# Mutating an antibody Fv against an archaeal Sm-like protein

The target was a putative snRNP Sm-like protein from Archaea: MMNANVNFTQERPFDLLNKSIGKQVLVRLKNNLSIRGKITSFDAHMNIVMDGAEELDSSGELKAKLGIILLRGGNIIFVSPT

The starting Fv, with each chain numbered sequentially, was: VH: QVQLQESGPGLVKPSETLSLTCTVSGFPVGDDYNHWVRQAPGKGLEWLGVISPSGAKSYNTPFTSRLTISVDTSKNQFSLKLSSVTAADTAVYYCARNDNNSDYHWGQGTLVTVSS VL: EIVLTQSPDFQSVTPKEKVTITCRASQSIGINLHWYQQKPDQSPKLLIKHASTLMSGIPSRFSGSGSGTDFTLTINSLEAEDAATYYCQQDYRYPLTFGQGTKLEIK

Modelled complex:
């Protein structure tokens, strides 16, 4: 019986996204906006479907309630697990 | 059924802090957008601010330096603190909540009078 | 900040007549506009969400239309109980804003 410790240096990039499905993440876009919400799915191009999505400005202030959205992978700078 | 009830002192002295609590039943407070709105006697509705399910906040511009909204998930409550009040802050204060589909629910409102 | 301007501010109306209230937004808000009814000493009651979706329990004489900047609330056959103040509200962008209100009275 072993603890399920993840070795971060061996984790593939999509393993991080898979582990984040159903959880809140922060996504930074090229236009300096951030989107926070729950990832529900993604594809090989890093297009991400989010539920309960919120637009935040650079100070973290809530700017808009977006609900269900598709983020195109080409606009994403990073995805941060909360 | 979701229900919201405001509570707090009905009379506050000028320069003091107005403090209100909204008790939520029928739904977890942390899953909602939780708002405070007020209405001065004979006037329209004025949105004060929100705290989101993620903990993000937005305050209406005139109130950014005086307003604090917080959530207590253990009591299923959210709260308003408005510092340095004047007679202009006399109003009926409402708590309200919505989900991602803009299904807004409102409390009954509580009158707060600011008087020396 | 998105300003909502209602018209008219006040209207006195004969029962059974059609009433039209408009709400104009200072920028496009899509369909993120909601209509409320408020009677004296009561909290606001959501009538219509997303410009045109009638809430459960609201009489079918109420309807909403519009998108973008121009929105309309219609009461097709006014009842005495419809005497109230009506507000539009947007949740497209924070800060959330309300129109200044339209007070309806019965002649």
């Amino acid at each position: 019986m072993m603890n399920a410790n993840v070795n971060f240096t061996q984790e593939r990039p999509f393993d991080l996204l898979n582990k984040s499905i159903g959880k809140q993440v922060l996504v930074r876009l090229k236009n300096n906006l951030s989107i926070r919400g729950k990832i529900t799915s993604f594809d090989a191009h890093m297009n991400i479907v989010m539920d309960g999505a919120e637009e935040l400005d650079s100070s973290g202030e809530l700017k808009a309630k977006l609900g269900i959205i598709l983020l195109r992978g080409g606009n994403i700078i990073f995805v941060s697990p909360t | 059924q979701v229900q919201l009830q405001e509570s707090g002192p009905g009379l506050v002295k000028p320069s003091e802090t107005l403090s209100l609590t909204c008790t939520v039943s029928g739904f977890p407070v942390g899953d909602d957008y939780n708002h405070w709105v007020r209405q001065a006697p004979g006037k329209g509705l004025e949105w004060l601010g929100v705290i989101s399910p993620s903990g993000a906040k937005s305050y209406n511009t005139p109130f950014t330096s005086r307003l604090t909204i917080s959530v207590d998930t253990s009591k299923n409550q959210f709260s308003l603190k408005l510092s340095s009040v004047t007679a202009a802050d006399t109003a009926v204060y409402y708590c309200a909540r919505n989900d991602n589909n803009s299904d807004y629910h409102w409390g009954q409102g509580t009158l707060v009078t600011v008087s020396s | 900040e998105i300003v909502l301007t209602q018209s008219p501010d006040f209207q006195s109306v004969t029962p059974k007549e059609k009433v039209t209230i408009t709400c104009r937004a200072s920028q496009s808000i899509g369909i993120n506009l909601h209509w409320y009814q408020q009677k004296p000493d009561q909290s606001p009651k959501l009538l219509i969400k997303h410009a045109s979706t009638l809430m459960s329990g609201i009489p079918s004489r109420f309807s909403g239309s519009g998108s973008g900047t121009d929105f309309t609330l219609t009461i097709n056959s006014l009842e005495a109980e419809d005497a109230a103040t009506y507000y539009c509200q947007q949740d497209y962008r924070y800060p959330l804003t309300f129109g200044q209100g339209t007070k309806l009275e019965i002649k």

All structures and binding effects here were computed rather than measured, so they may be mistaken.

## Heavy-chain Tyr33Lys, Lys57Leu and Asp99Tyr

In the starting design, which served as the first template, heavy-chain Tyr33 hydrogen-bonded to target Glu54 and lay against Lys65. Heavy-chain Lys57 shared a backbone hydrogen bond with target Leu62, and heavy-chain Asp99 grazed target Lys65.

The mutant greatly underperformed in silico and could not be placed reliably on the target. A lysine at position 33 may have been repelled by Lys65, but no mutation could be singled out.

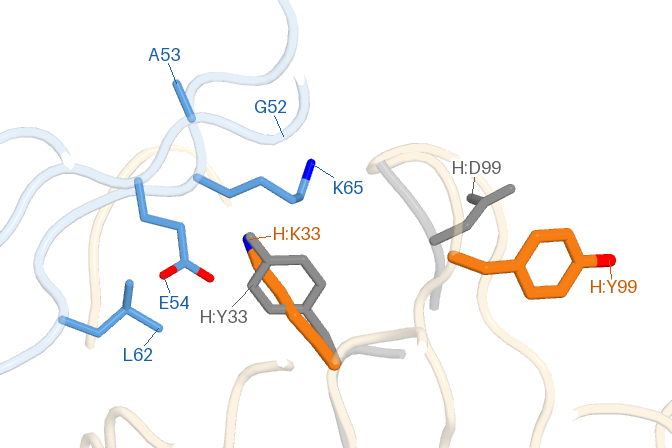
Heavy-chain Tyr33Lys and Asp99Tyr overlaid on the template's pose, with old side chains gray, new ones orange, and target residues including Glu54 and Lys65 blue. Here and below, any dashes link polar atoms that lie close in one sampled model; some don't hold up in repeat predictions, and the text doesn't count them.

## Heavy-chain Pro53Gly and Asn100Met, light-chain Arg93Lys

Heavy-chain Pro53 lightly touched target Glu54, and heavy-chain Asn100 brushed target Gly52 and Lys65. Light-chain Arg93 formed a salt bridge with target Glu55.

Together, the mutations were predicted to impair binding severely. No dependable complex emerged. Glycine may have loosened its loop, or lysine may have lacked arginine's reach despite keeping its charge.

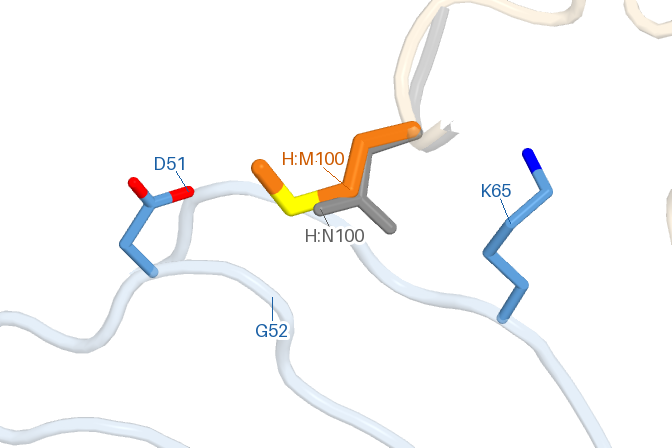
Heavy-chain Asn100Met overlaid on the template's pose, near target Asp51, Gly52 and Lys65.

## Heavy-chain Ser54Met and Asn100Gln, light-chain Asn32Tyr

Heavy-chain Ser54 rested against target Arg36 and hydrogen-bonded to Glu54. Heavy-chain Asn100 had only its glancing contacts, and light-chain Asn32 had no consistent partner.

This mutant outperformed the template in silico and replaced it. Met54 gave up the hydrogen bond but spread across target Gln24, Arg36, Gly37 and Glu54, while heavy-chain Tyr33 gained contact with target Leu62. Gln100 stayed marginal and Tyr32 unengaged. Methionine's broader packing was a plausible cause, although it was not tested alone.

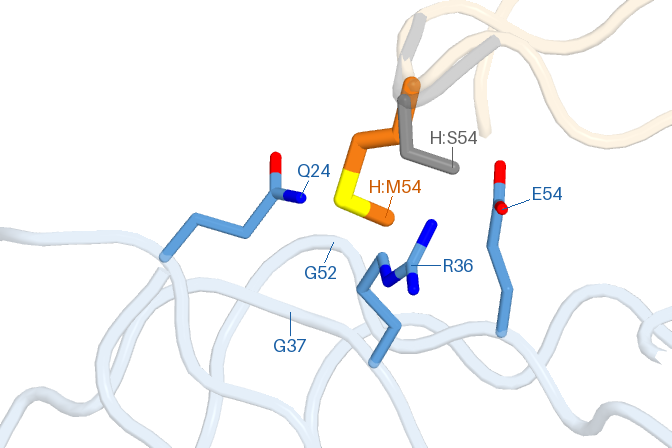
Heavy-chain Ser54Met with target Gln24, Arg36, Gly37 and Glu54.

## Heavy-chain Met54Gln, Ala56Arg and Ser58Asp

Heavy-chain Met54 covered the patch around target Arg36, while heavy-chain Ala56 and Ser58 both touched target Leu62.

By the model, the mutant was far less likely to bind, and its position was uncertain. Surrounding a hydrophobic leucine with charged groups was probably costly, though losing methionine could also have mattered.

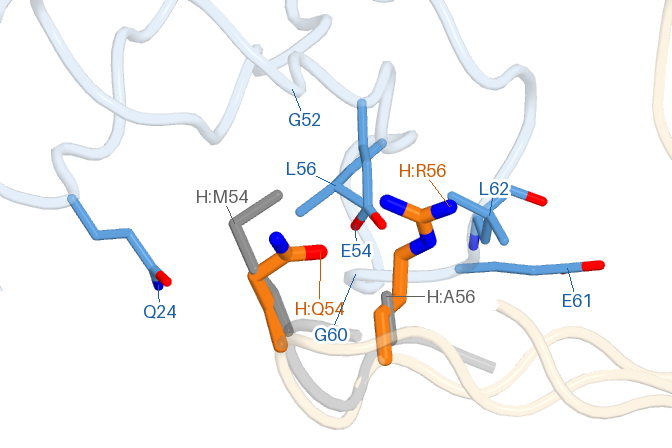
Heavy-chain Met54Gln and Ala56Arg overlaid on the template's pose, near target Gln24, Glu54, Leu56 and Leu62.

## Light-chain Arg93Thr

Light-chain Arg93, in CDR-L3, paired with the negative charge of target Glu55.

Threonine here was predicted to impair binding sharply. The model found no trustworthy arrangement. A short, neutral side chain could not replace the salt bridge, which probably explained the loss.

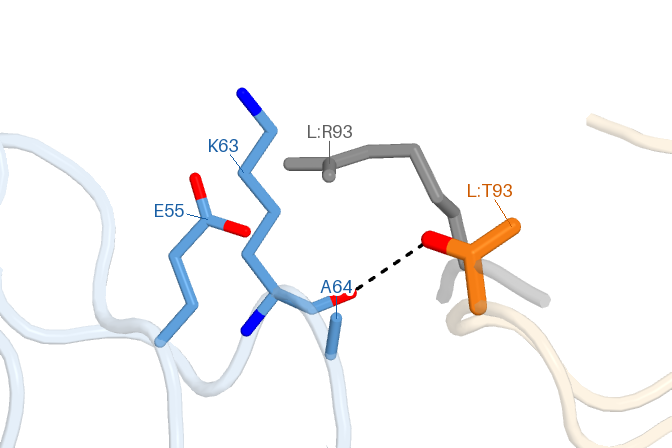
Light-chain Arg93Thr with target Glu55, Lys63 and Ala64.

## Heavy-chain Met54Trp

Tryptophan replaced the heavy-chain methionine that lay across target Gln24, Arg36, Gly37 and Glu54.

In silico, the mutant underperformed by a wide margin. Its contacts could not be assigned reliably, but the rigid double ring may have been too bulky for a surface that flexible methionine could follow.

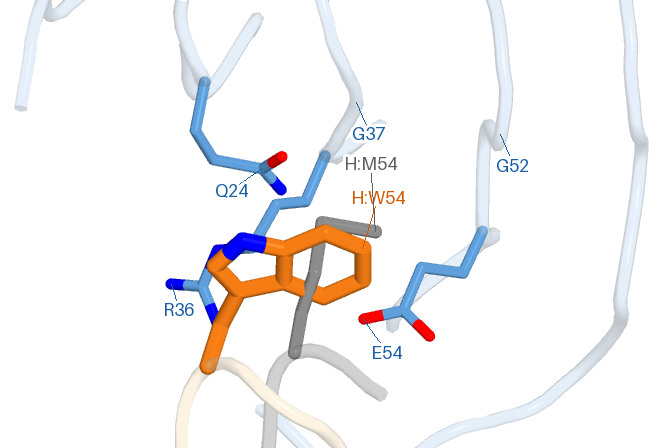
Heavy-chain Met54Trp with target Gln24, Arg36, Gly37 and Glu54.

## Light-chain Arg93Leu

This mutation exchanged light-chain Arg93, the partner of target Glu55, for a hydrophobic residue.

The model rated the mutant much less likely to bind and gave it no settled position. Leucine, like threonine, offered the glutamate no countercharge, suggesting that nonpolar bulk could not stand in for the salt bridge.

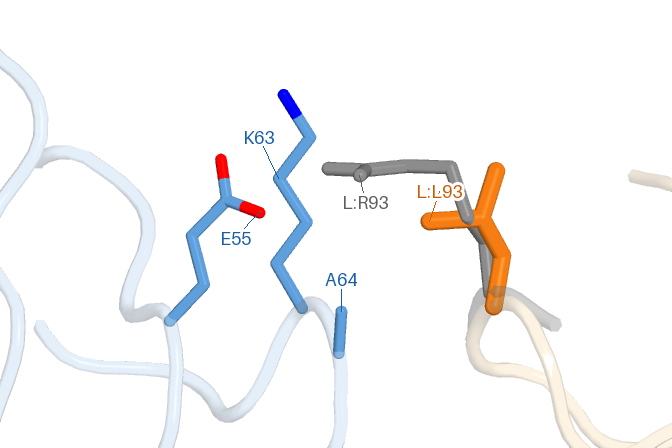
Light-chain Arg93Leu with target Glu55, Lys63 and Ala64.

## Heavy-chain Pro53Asn

Heavy-chain Pro53 only skimmed target Glu54, but sat in CDR-H2 between two contacting residues, Ser52 and Met54.

Asparagine was predicted to impair binding greatly, leaving no credible complex. So faint a contact did not explain the result. Proline's ring restricts the backbone and may have held its neighbours in place.

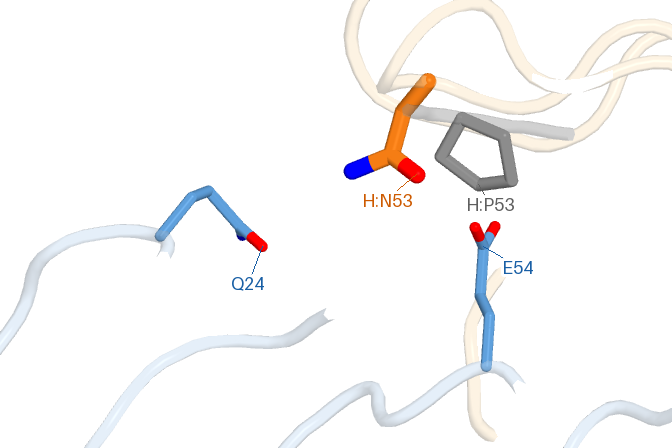
Heavy-chain Pro53Asn with target Gln24 and Glu54.

## Heavy-chain Met54Tyr

Heavy-chain Met54, on the patch around target Arg36 and Gly37, became tyrosine.

The mutant underperformed the template in silico. Tyr54 kept contact with target Gln24, Arg36 and Glu54 but lost Gly37. Its backbone hydrogen-bonded to Arg36 and its side chain to the backbone of target Gly52, which heavy-chain Gln100 now also leaned on. The added bonds apparently did not make up for a ring fitting less well than methionine.

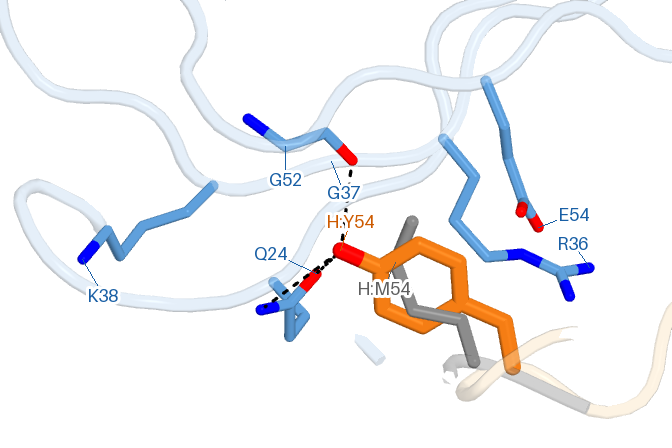
Heavy-chain Met54Tyr with target Gln24, Arg36, Gly37, Gly52 and Glu54.

## Heavy-chain Ser52Lys

The small side chain of heavy-chain Ser52 hydrogen-bonded to target Glu54.

With lysine there, the Fv was far less likely to bind, by the model. No reliable placement was found. Although its charge complemented the glutamate, lysine was probably too long for the space serine occupied.

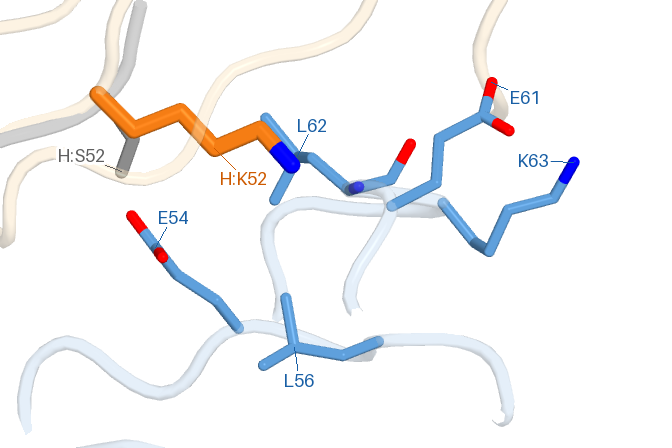
Heavy-chain Ser52Lys overlaid on the template's pose, near target Glu54, Leu56 and Leu62.

## Light-chain Tyr94Phe

Light-chain Tyr94 lay along target Leu62, Lys63 and Ala64, and its backbone hydrogen-bonded to that of Lys63.

Removing its hydroxyl was predicted to improve binding, and the mutant became the template. Phe94 kept all those contacts, while heavy-chain Tyr33 lost its hydrogen bond and packing with target Glu54. The contacts did not explain the gain; perhaps a less polar ring was easier to bury.

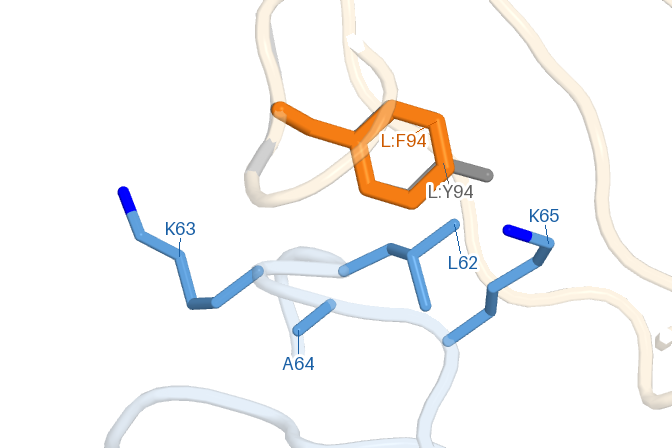
Light-chain Tyr94Phe with target Leu62, Lys63, Ala64 and Lys65.

## Heavy-chain Pro53Val

Valine took the place of heavy-chain Pro53, at the edge of target Glu54.

This mutant underperformed in silico. Val53 made the same faint contact, so the difference probably lay in loop shape. Branched valine restricts the backbone somewhat, which may be why it cost less than asparagine had.

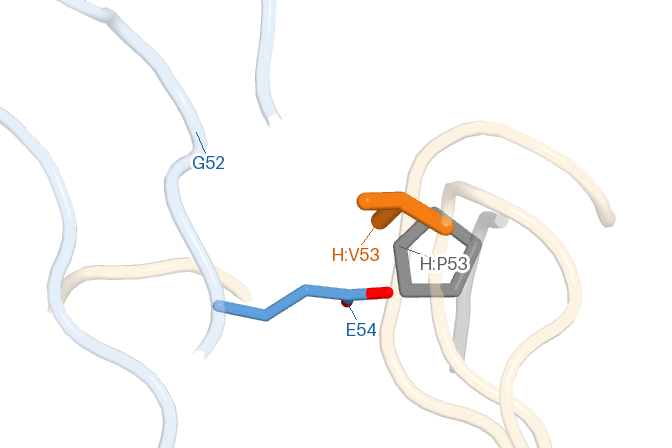
Heavy-chain Pro53Val with target Gly52 and Glu54.

## Heavy-chain Pro53Arg, Ala56Met and Gln100Tyr

In this template's heavy chain, Pro53 grazed target Glu54, Ala56 touched target Leu62, and Gln100 hydrogen-bonded to the backbone of target Gly67.

The combination was predicted to impair binding heavily. Met56 reached target Arg36, Glu54, Leu56 and Leu62, and Tyr100 met Gly67 and bonded through its backbone to Lys65. However, Arg53 found no stable partner, and heavy-chain Met54 lost target Arg36, Gly37 and Glu54. CDR-H2 may have shifted, trading useful packing for less valuable contacts.

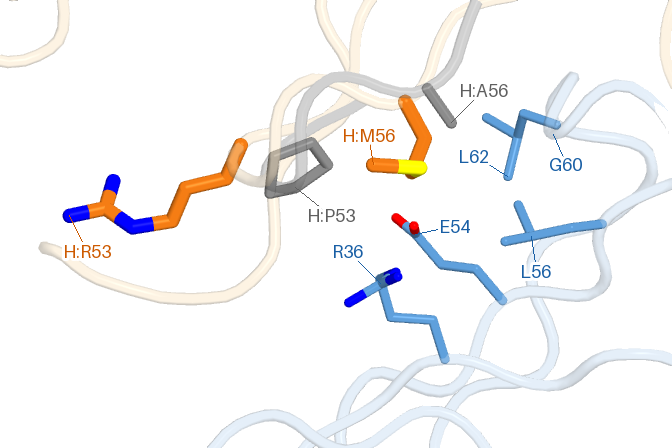
Heavy-chain Ala56Met and Pro53Arg with target Arg36, Glu54, Leu56 and Leu62.

## Heavy-chain Tyr33Asn

Heavy-chain Tyr33, in CDR-H1, now rested against target Leu62 and Lys65.

The asparagine mutant strongly underperformed in silico, with no well-defined complex. A small amide probably could not span both residues as the aromatic ring had.

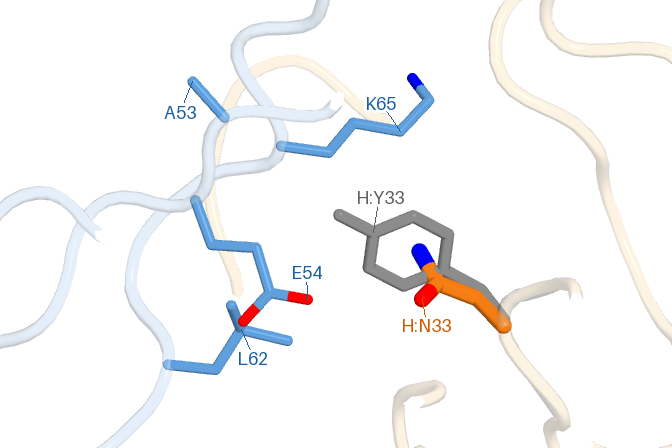
Heavy-chain Tyr33Asn overlaid on the template's pose, near target Glu54, Leu62 and Lys65.

## Light-chain Phe94Pro

Light-chain Phe94 covered target Leu62 through Ala64 and shared a backbone hydrogen bond with Lys63.

Proline made binding much less likely, by the model, and the Fv's position was unresolved. Proline lacks both an aromatic ring and a backbone NH, so packing and backbone pairing may have suffered together.

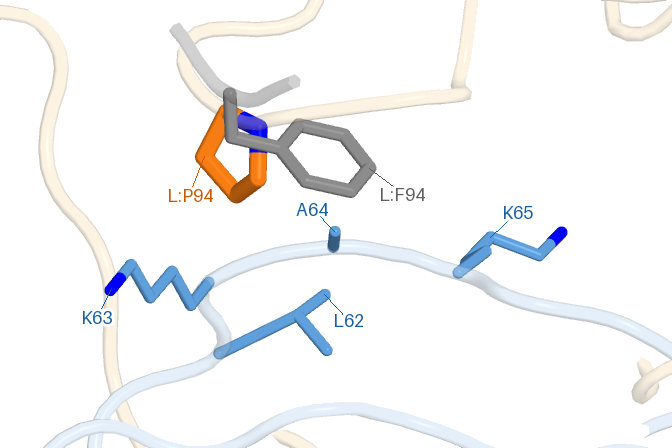
Light-chain Phe94Pro with target Leu62, Lys63, Ala64 and Lys65.

## Heavy-chain Ser52Asp, Gln100Asn and Ser102Val

Heavy-chain Ser52, Gln100 and Ser102 hydrogen-bonded to target Glu54, the Gly67 backbone and Lys65, respectively.

Changing all three was predicted to impair binding severely, and yielded no convincing arrangement. Aspartate may have repelled Glu54, asparagine may have fallen short of Gly67, and valine had no hydroxyl for Lys65. Their effects could not be separated.

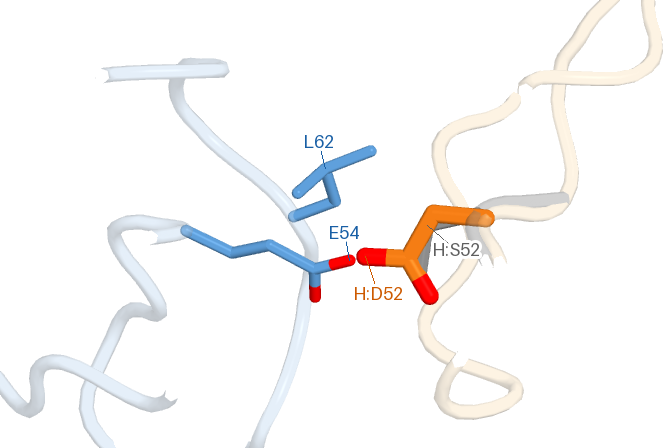
Heavy-chain Ser52Asp overlaid on the template's pose, near target Glu54 and Leu62.

## Heavy-chain Ser58Pro

Heavy-chain Ser58 made only slight contact with target Glu61 and Leu62 in this template.

The mutant greatly underperformed in silico. Pro58 pressed against Leu62, and heavy-chain Tyr33 exchanged Leu62 for target Glu54. The backbone hydrogen bond between heavy-chain Lys57 and target Leu62 disappeared, suggesting that proline had distorted the neighbouring backbone.

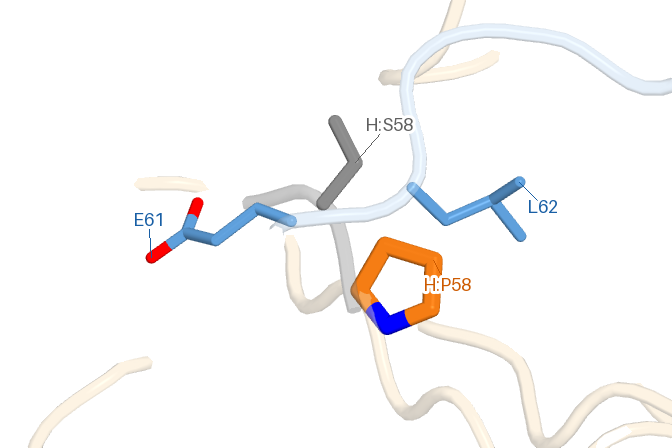
Heavy-chain Ser58Pro with target Glu61 and Leu62.

## Heavy-chain Asn98Asp

Heavy-chain Asn98, in CDR-H3, only just reached target Lys65.

Aspartate was predicted to improve binding and was kept. Asp98 formed a salt bridge with Lys65, against which light-chain Asp91 now also packed. Heavy-chain Tyr33 regained its hydrogen bond to target Glu54, while heavy-chain Gln100 lost its bond to target Gly67. The gain probably came from adding a complementary charge with almost no change in size.

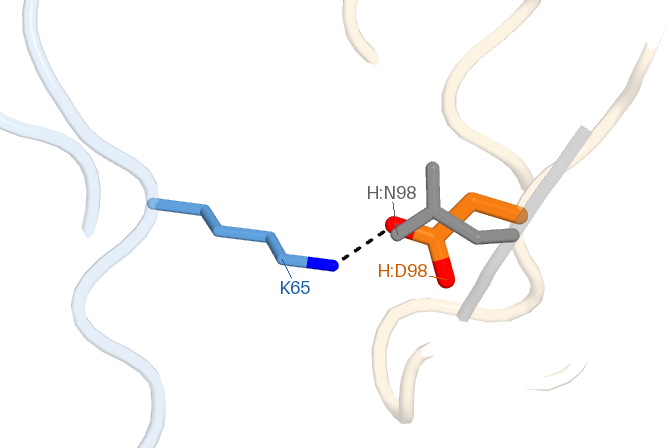
Heavy-chain Asn98Asp with target Lys65.

## The resulting design and what the target wants

The best design carried heavy-chain Ser54Met, Asn98Asp and Asn100Gln with light-chain Asn32Tyr and Tyr94Phe. It far outperformed the start in silico, and its interface was predicted with confidence.

Its sequence was: VH: QVQLQESGPGLVKPSETLSLTCTVSGFPVGDDYNHWVRQAPGKGLEWLGVISPMGAKSYNTPFTSRLTISVDTSKNQFSLKLSSVTAADTAVYYCARDDQNSDYHWGQGTLVTVSS VL: EIVLTQSPDFQSVTPKEKVTITCRASQSIGIYLHWYQQKPDQSPKLLIKHASTLMSGIPSRFSGSGSGTDFTLTINSLEAEDAATYYCQQDYRFPLTFGQGTKLEIK

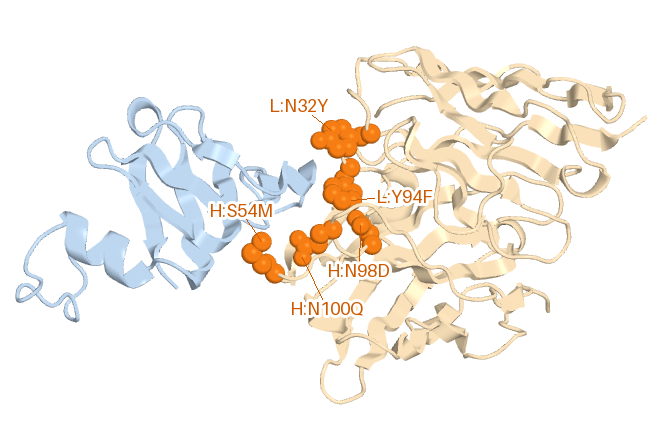
The whole final complex, with the target pale blue, the binder pale orange and side chains that differ from the start as orange spheres.

The predictions favored matching the charges on the target's strands. Target Lys65 was best served by heavy-chain Asp98 and light-chain Asp91, with a hydrogen bond from heavy-chain Ser102. Target Glu55 called for arginine at light-chain 93, and target Glu54 for a small hydrogen-bond donor, serine, at heavy-chain 52.

Around target Leu62, they favored aromatic rings, tyrosine at heavy-chain 33 and phenylalanine at light-chain 94, with small residues retained at heavy-chain 56 and 58. Flexible methionine at heavy-chain 54 suited the target's Arg36 patch, with proline at heavy-chain 53 probably shaping the loop.

The predictions argued against rings at heavy-chain 54, a long or charged residue at heavy-chain 52, and replacing heavy-chain Pro53 or light-chain Arg93. They also disfavored proline at heavy-chain 58 or light-chain 94, where the binder's backbone paired with target Leu62 and Lys63. Extra contacts alone did not ensure better predicted binding.